The starting design is a 78-residue helical minibinder set against a largely helical face of shikimate kinase from Pseudomonadota.

Target sequence: MQHYAIFLSGPIGAGKTTLGKGLAAELGGGFIDGDDHSDPDLPWYGSILQTSRSVVRTGLEILAVQPVVVIAYPLGCSTWIFYKRHFADAGVRPFFVSLRASYTGITSAARGRAFDKEERERIRVMLHEGYAERPFSDLIIDTDLLPFEAALQRLARDVRQLIAA

Starting design: GYSDSKEFVKFLKEQIKKLFPDIEDDKAEKIAKKKVELTNYKNWGKYSKKEKEKLYKLFSENKDVIELFKEFVEEMLK

Co-folded model of the target and the binder:
């Protein structure tokens, strides 16, 4: 039986966690929030290797009893390669999805989430660094123009197509 | 976009040659360019001096960043 790891990447506020939980439910799989595996007292580069290893280990534990794991975590080029290599070595097919959102869309009052000054600056940095549209993505899902349920349905449909291909 | 990052491509090429001393020069350059293309470092001119200095330091000194970069280079050598 083939197992899958579906990565949802994107900037803060793009919907990685909420869409990731929804996708895991739609696929009958498990969910990992990558932020739960990082050291909150360190900058990202202070624990990124340990975090990445922990995500793979936990993902493989979930995949021992479920066919799919959905992982919400922003990805850079090197972490993309890390996950691609380490899941493939375990016989798991990884897919990489970017959630595309604009600064205006993320910070819109219609989304109902307020950000402080530090968080808004981090959103700008992540957008500047390209987290909303990685060239290595298997899918890019626009979240600015869709209500949550429509975005989830589009995401689930497109992921099912990747798995069936 | 790519031409804005010539200095960073040159820097990454040197880091690759340190990590893989037997690598061919043109292959090290192609991998450095690929790293830039796969990230927003192609827009290098939009980075502040402080942001640039942090990236130079991370790729030259930070154990985790260097190890992840080494895995990237290994994959590109396949």
């Amino acid at each position: 039986m083939q197992h899958y790891a579906i990565f949802l990447s994107g900037p803060i506020g793009a919907g990685k966690t909420t869409l990731g939980k929804g996708l895991a439910a739609e696929l009958g799989g498990g969910f990992i929030d990558g932020d739960d595996h990082s050291d909150p007292d360190l900058p990202w580069y202070g624990s990124i290797l340990q975090t990445s290893r922990s995500v793979v280990r936990t993902g493989l534990e979930i995949l021992a009893v479920q066919p799919v794991v959905v992982i919400a975590y922003p990805l850079g080029c090197s972490t993309w390669i890390f996950y691609k290599r380490h899941f493939a070595d375990a016989g798991v097919r990884p897919f990489f999805v970017s959630l595309r959102a604009s600064y205006t869309g993320i910070t819109s009052a219609a989304r109902g989430r307020a950000f402080d000054k530090e968080e808004r600056e981090r959103i700008r940095v992540m957008l500047h660094e390209g987290y909303a549209e990685r060239p290595f993505s298997d899918l890019i899902i626009d979240t600015d123009l869709l209500p949550f349920e429509a975005a989830l349905q589009r995401l689930a449909r497109d992921v099912r197509q990747l798995i069936a291909a | 976009g790519y031409s804005d990052s010539k200095e960073f491509v040159k820097f990454l090429k040197e880091q690759i040659k340190k990590l893989f001393p037997d690598i061919e020069d043109d292959k090290a350059e192609k991998i450095a360019k690929k790293k830039v293309e796969l990230t927003n470092y192609k827009n290098w001119g939009k980075y502040s001096k402080k942001e640039k200095e942090k990236l130079y330091k991370l790729f030259s000194e930070n154990k985790d960043v260097i190890e992840l970069f080494k895995e990237f280079v290994e994959e590109m050598l396949k």

All structures and binding effects described here come from computation, not experiment.

Binder helix 2 lies against the target's C77 and W80, and the following loop reaches the target's H128 and E129. Helix 3 covers the target's W44 and Y45. Helix 4 runs from the target's I48 and L49, across I81 and F82, to R85, which pairs with the binder's E71, E74 and E75. This design is our first baseline, and each round mutates the best design so far.

Round 1 makes Y47N, L58G and V65P, which, from what the model says, likely diminish binding greatly. In the baseline, binder Y47 touches the target's H128, L58 covers its W44 and Y45, and V65 meets W44. The mutant cannot be placed reliably, so its contacts are unknown. Glycine and proline both tend to destabilize helices, a plausible cause, though no mutation is tested alone.

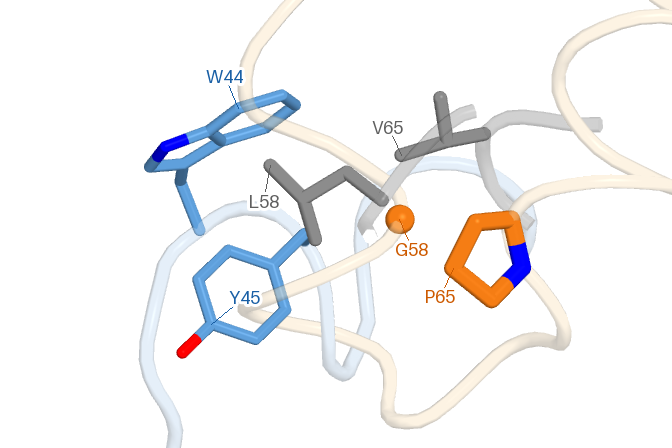
V65P and L58G near the target's W44 and Y45, with the variant laid onto the earlier pose (old side chains gray, new ones orange, target residues blue). These views use one predicted model apiece and draw its polar contacts as dashes; only those that persist from model to model count as bonds in the text.

Round 2 gives the mutant L38F, F69Y, E75A; predicted binding is diminished. Binder position 38 still meets the target's C77 and W80, and 69 still only grazes its S78. Alanine at 75 keeps the target's I81 but loses R85, salt bridge included. That loss is the natural suspect, although the mutations come together.

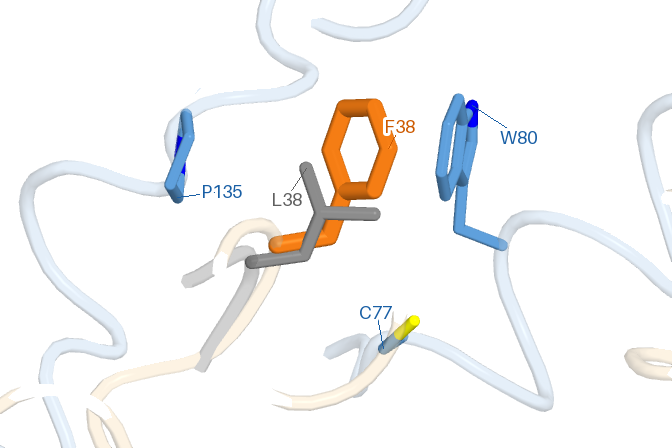
L38F beside the target's C77, W80 and P135.

Round 3 makes E75G alone, after which the computed affinity is much lower. The glutamate lies against the target's I81 and pairs with its R85, whereas glycine hardly reaches either. A new contact between binder F72 and the target's S78 does not compensate. We can infer that both charge and side-chain bulk help here, and glycine may also loosen helix 4.

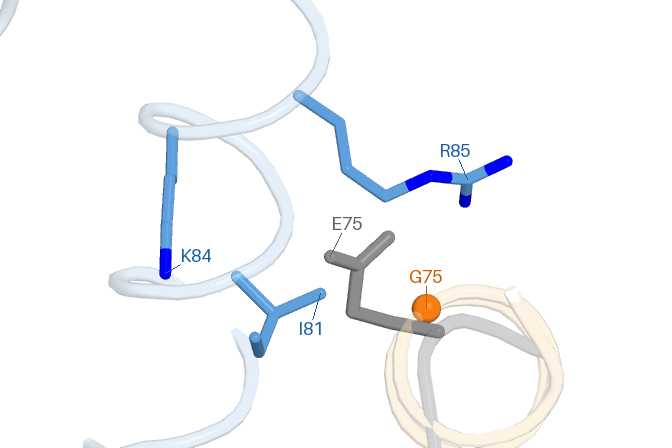
E75G with the target's I81, K84 and R85.

In round 4, under L38N, the modelled affinity moves downward. Asparagine still touches the target's C77 and W80, but a polar amide probably suits them less than leucine does. Farther off, binder N62 loses the target's Y45 and D64 loses its I48, while E71 settles against its H86.

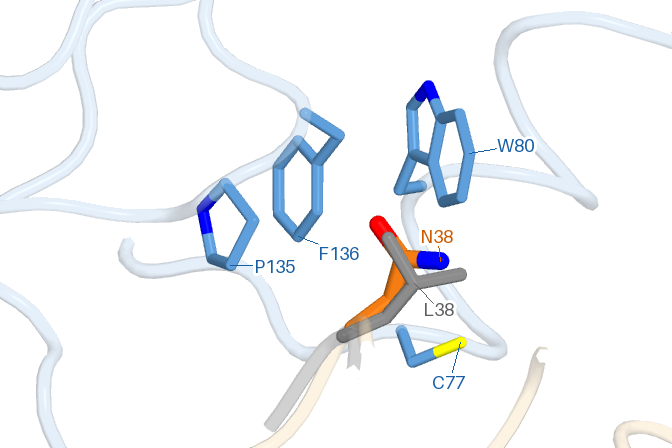
L38N among the target's C77, W80, P135 and F136.

Round 5 pairs F72H with E74Q, and there is reason to expect much weaker binding. Histidine keeps the phenylalanine's contacts with the target's C77 and I81 but is more polar. Glutamine gives up the salt bridge to the target's R85. Either change could be costly.

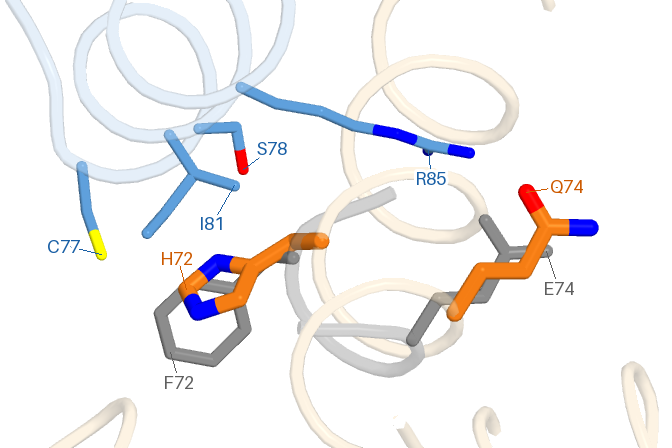
F72H and E74Q facing the target's C77, S78, I81 and R85.

As for round 6, with F69T, E71K and E74D, the binder is predicted to hold the target far more loosely. Binder F69 is marginal to the baseline interface, but E71 touches the target's F82, hydrogen-bonds to its H86 and, like E74, pairs with its R85. No dependable pose emerges for the mutant. Reversing one charge and shortening another acid may spoil the fit around that arginine.

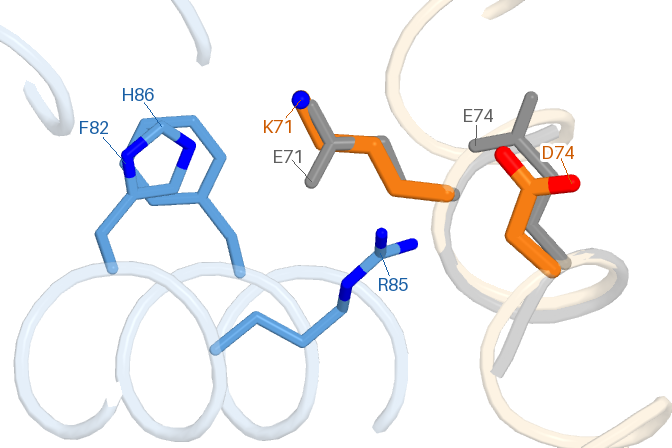
E71K and E74D near the target's F82, R85 and H86.

Round 7 makes F72E, which the model says likely diminishes binding. Glutamate keeps the target's C77 and I81 and even adds a hydrogen bond to its S78. Meanwhile, binder K35 loses the target's C77 and D64 loses its I48. The new bond presumably cannot repay the cost of putting a charge on a nonpolar patch.

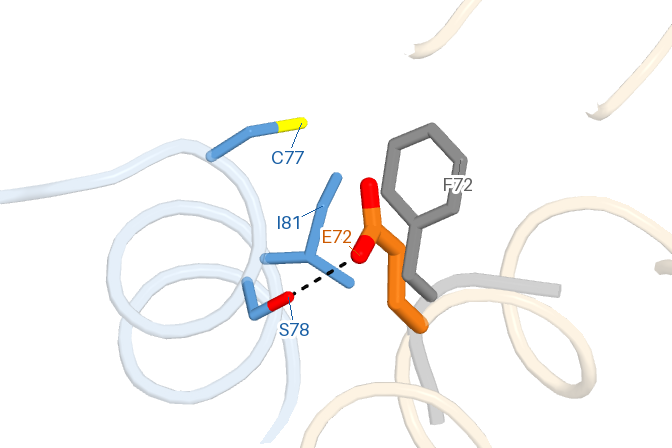
F72E against the target's C77, S78 and I81.

Round 8 gives the mutant D64L, E71N, E74D; expected binding is sharply diminished. Binder D64 hydrogen-bonds to the backbone of the target's I48 and L49, which a leucine side chain cannot do. The other mutations neutralize or shorten acids that pair with the target's R85. The mutant's placement is too uncertain to apportion blame, and the starting design remains the baseline.

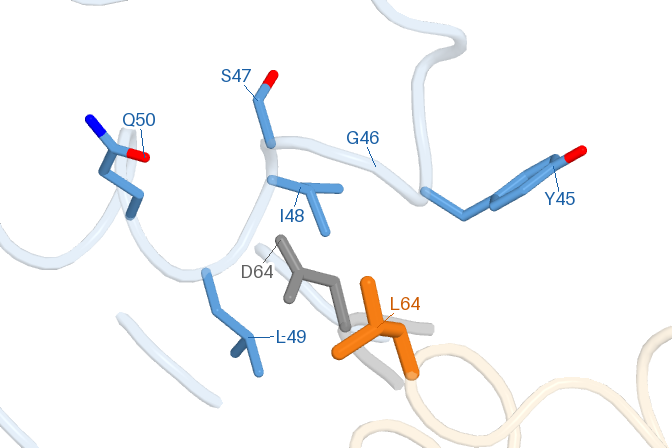
D64L beside the target's stretch from Y45 to Q50.

Round 9 makes K35H and T39N, after which the predicted affinity is higher. Histidine, like the lysine, touches the target's C77 and hydrogen-bonds to its S78. Asparagine keeps the threonine's contact with C77 and adds a hydrogen bond to that residue's backbone, while binder F72 picks up the target's S78. The added bond is an attractive explanation, but the credit belongs to the pair. Both enter the baseline.

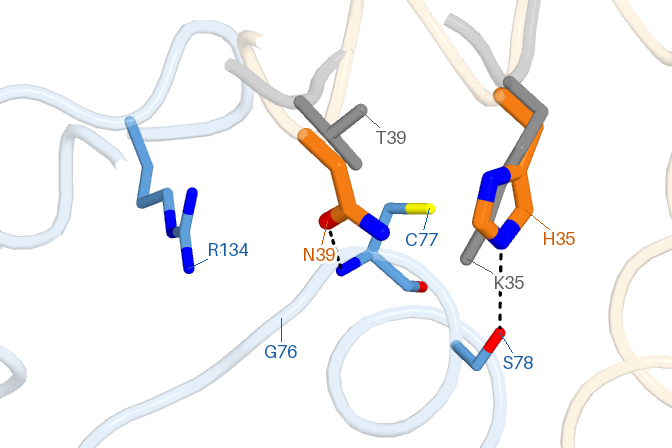
T39N and K35H with the target's G76, C77, S78 and R134.

In round 10, under N43D, the computed affinity hardly moves. This binder loop position goes from brushing the target's H128 to resting against it. Closer contact alone apparently earns little, and the mutation is not kept.

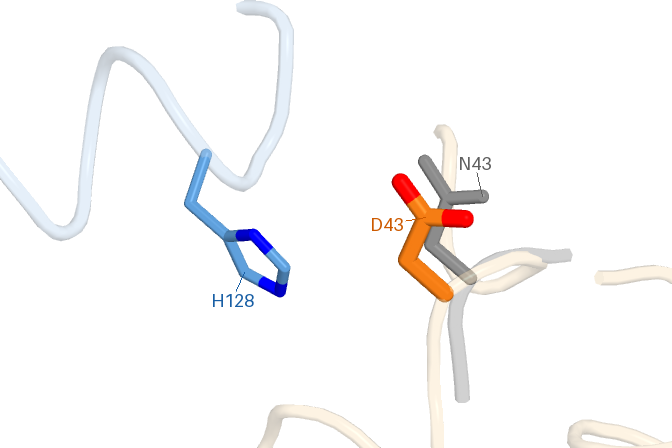
N43D next to the target's H128.

Round 11 makes Y47L, and there is reason to expect stronger binding. Leucine keeps the tyrosine's contacts with the target's H128 and E129 and adds its nonpolar V125. Binder N39 now meets the target's R134, and N40 trades its hydrogen bond to the backbone of the target's H128 for one to that of E133, also touching P135. The smaller side chain may let the loop seat better. Y47L joins the baseline.

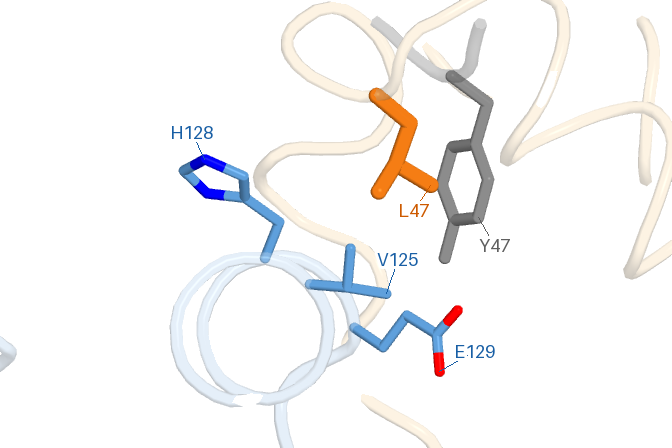
Y47L with the target's V125, H128 and E129.

As for round 12, with L38F, E71R and K78V, the binder is modelled to bind about as tightly as the baseline. Phenylalanine at 38 retains the target's C77 and W80. Arginine at 71 keeps the target's F82, loses its R85 and H86, and approaches its like-charged R53; binder E75 also lies less closely against R85. Valine at 78, however, removes a positive charge near R85. Losses and gains may cancel, and none of these mutations is kept.

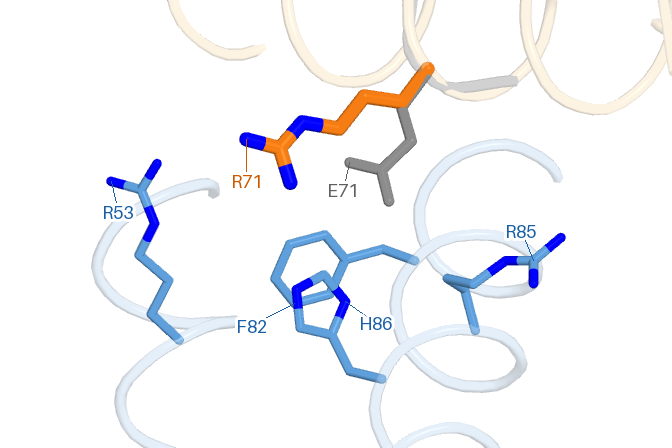
E71R among the target's R53, F82, R85 and H86.

Round 13 combines F11V, N43D and D64Q, which, going by the model, likely enhance binding. Binder position 11 has no lasting target contact either way. Glutamine at 64 preserves the aspartate's hydrogen bonds to the backbone of the target's I48 and L49, and adds bonds to its G46 backbone and Q50. Binder K42 and D43 form backbone hydrogen bonds with the target's H128, while N62 loses a bond to its Y45 and E71 loosens against its R85. Since N43D alone was neutral on an earlier baseline, the longer reach of Q64 is a plausible but unproven source of the gain. All three are carried forward.

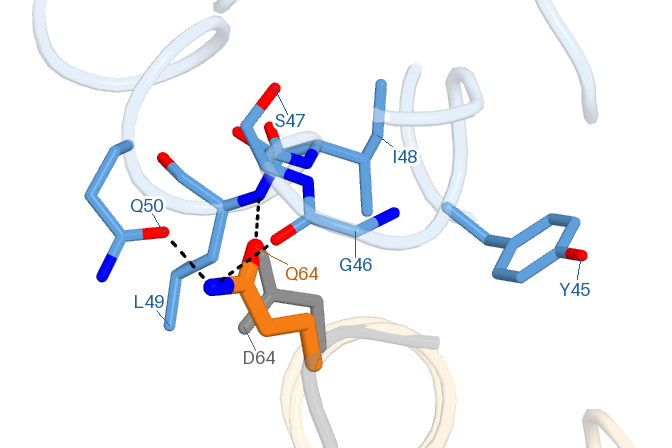
D64Q along the target's Y45, G46, S47, I48, L49 and Q50.

Round 14 gives the mutant E67A; predicted binding is essentially preserved. Alanine scarcely reaches the target's L49, which the glutamate rests against. The backbone bonds from binder K42 and D43 to the target's H128 also vanish, and Q64 merely touches the target's G46 instead of bonding to it. These interactions therefore seem individually modest. The baseline keeps E67.

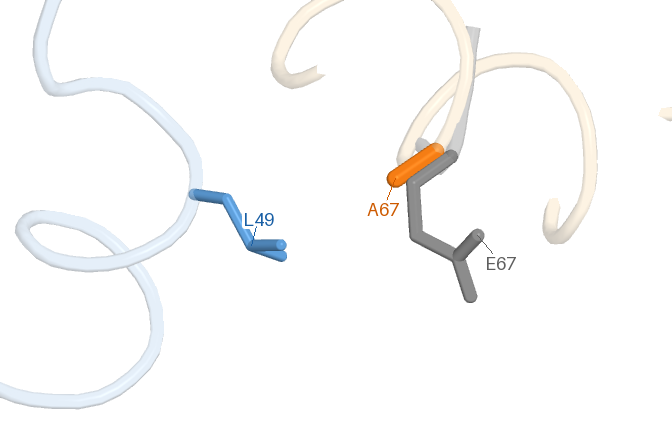
E67A beside the target's L49.

Round 15 makes W44F, Y56K and F72L, after which the expected affinity is lower. The binder's position 44 only skims the target's H128 before and after, and 56 stays off the interface. Leucine at 72 meets the target's C77, S78 and I81, as phenylalanine does. The contacts do not explain the decline; lost bulk at 72 or a less stable binder fold might. The baseline stands.

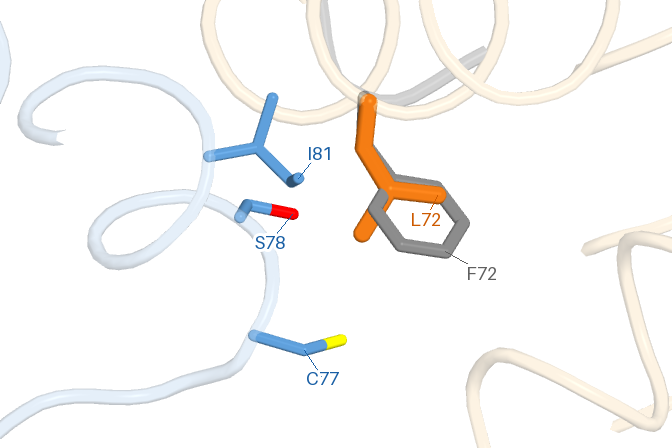
F72L against the target's C77, S78 and I81.

The best design overall is that of round 13, carrying F11V, K35H, T39N, N43D, Y47L and D64Q. It is predicted to bind far better than the start, with a confidently modelled interface.

Final design: GYSDSKEFVKVLKEQIKKLFPDIEDDKAEKIAKKHVELNNYKDWGKLSKKEKEKLYKLFSENKQVIELFKEFVEEMLK

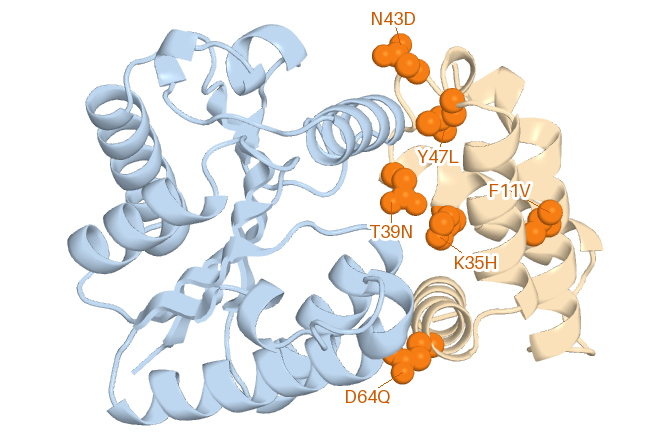
The final complex, target pale blue and binder pale orange, with side chains that differ from the start as orange spheres.

For this target, the predictions favor nonpolar side chains on its nonpolar patches: binder L38 against the target's C77 and W80, F72 against its C77 and I81, and L47 beside its V125 and H128. Binder L58, V65 and L68, never varied alone, cover the target's W44, Y45, I48 and F82. Where the target exposes backbone, the favored designs offer amides: N39, introduced with H35, at the target's C77, and Q64 along its G46 to L49.

The target's R85 appears to want acidic partners, most clearly binder E75 and probably E74. Binder E71 can be replaced in at least one combination, and E67 looks dispensable. The predictions argue against polar residues at binder positions 38 and 72, against stripping the side chain from 75, and against glycine or proline in the contacting helices.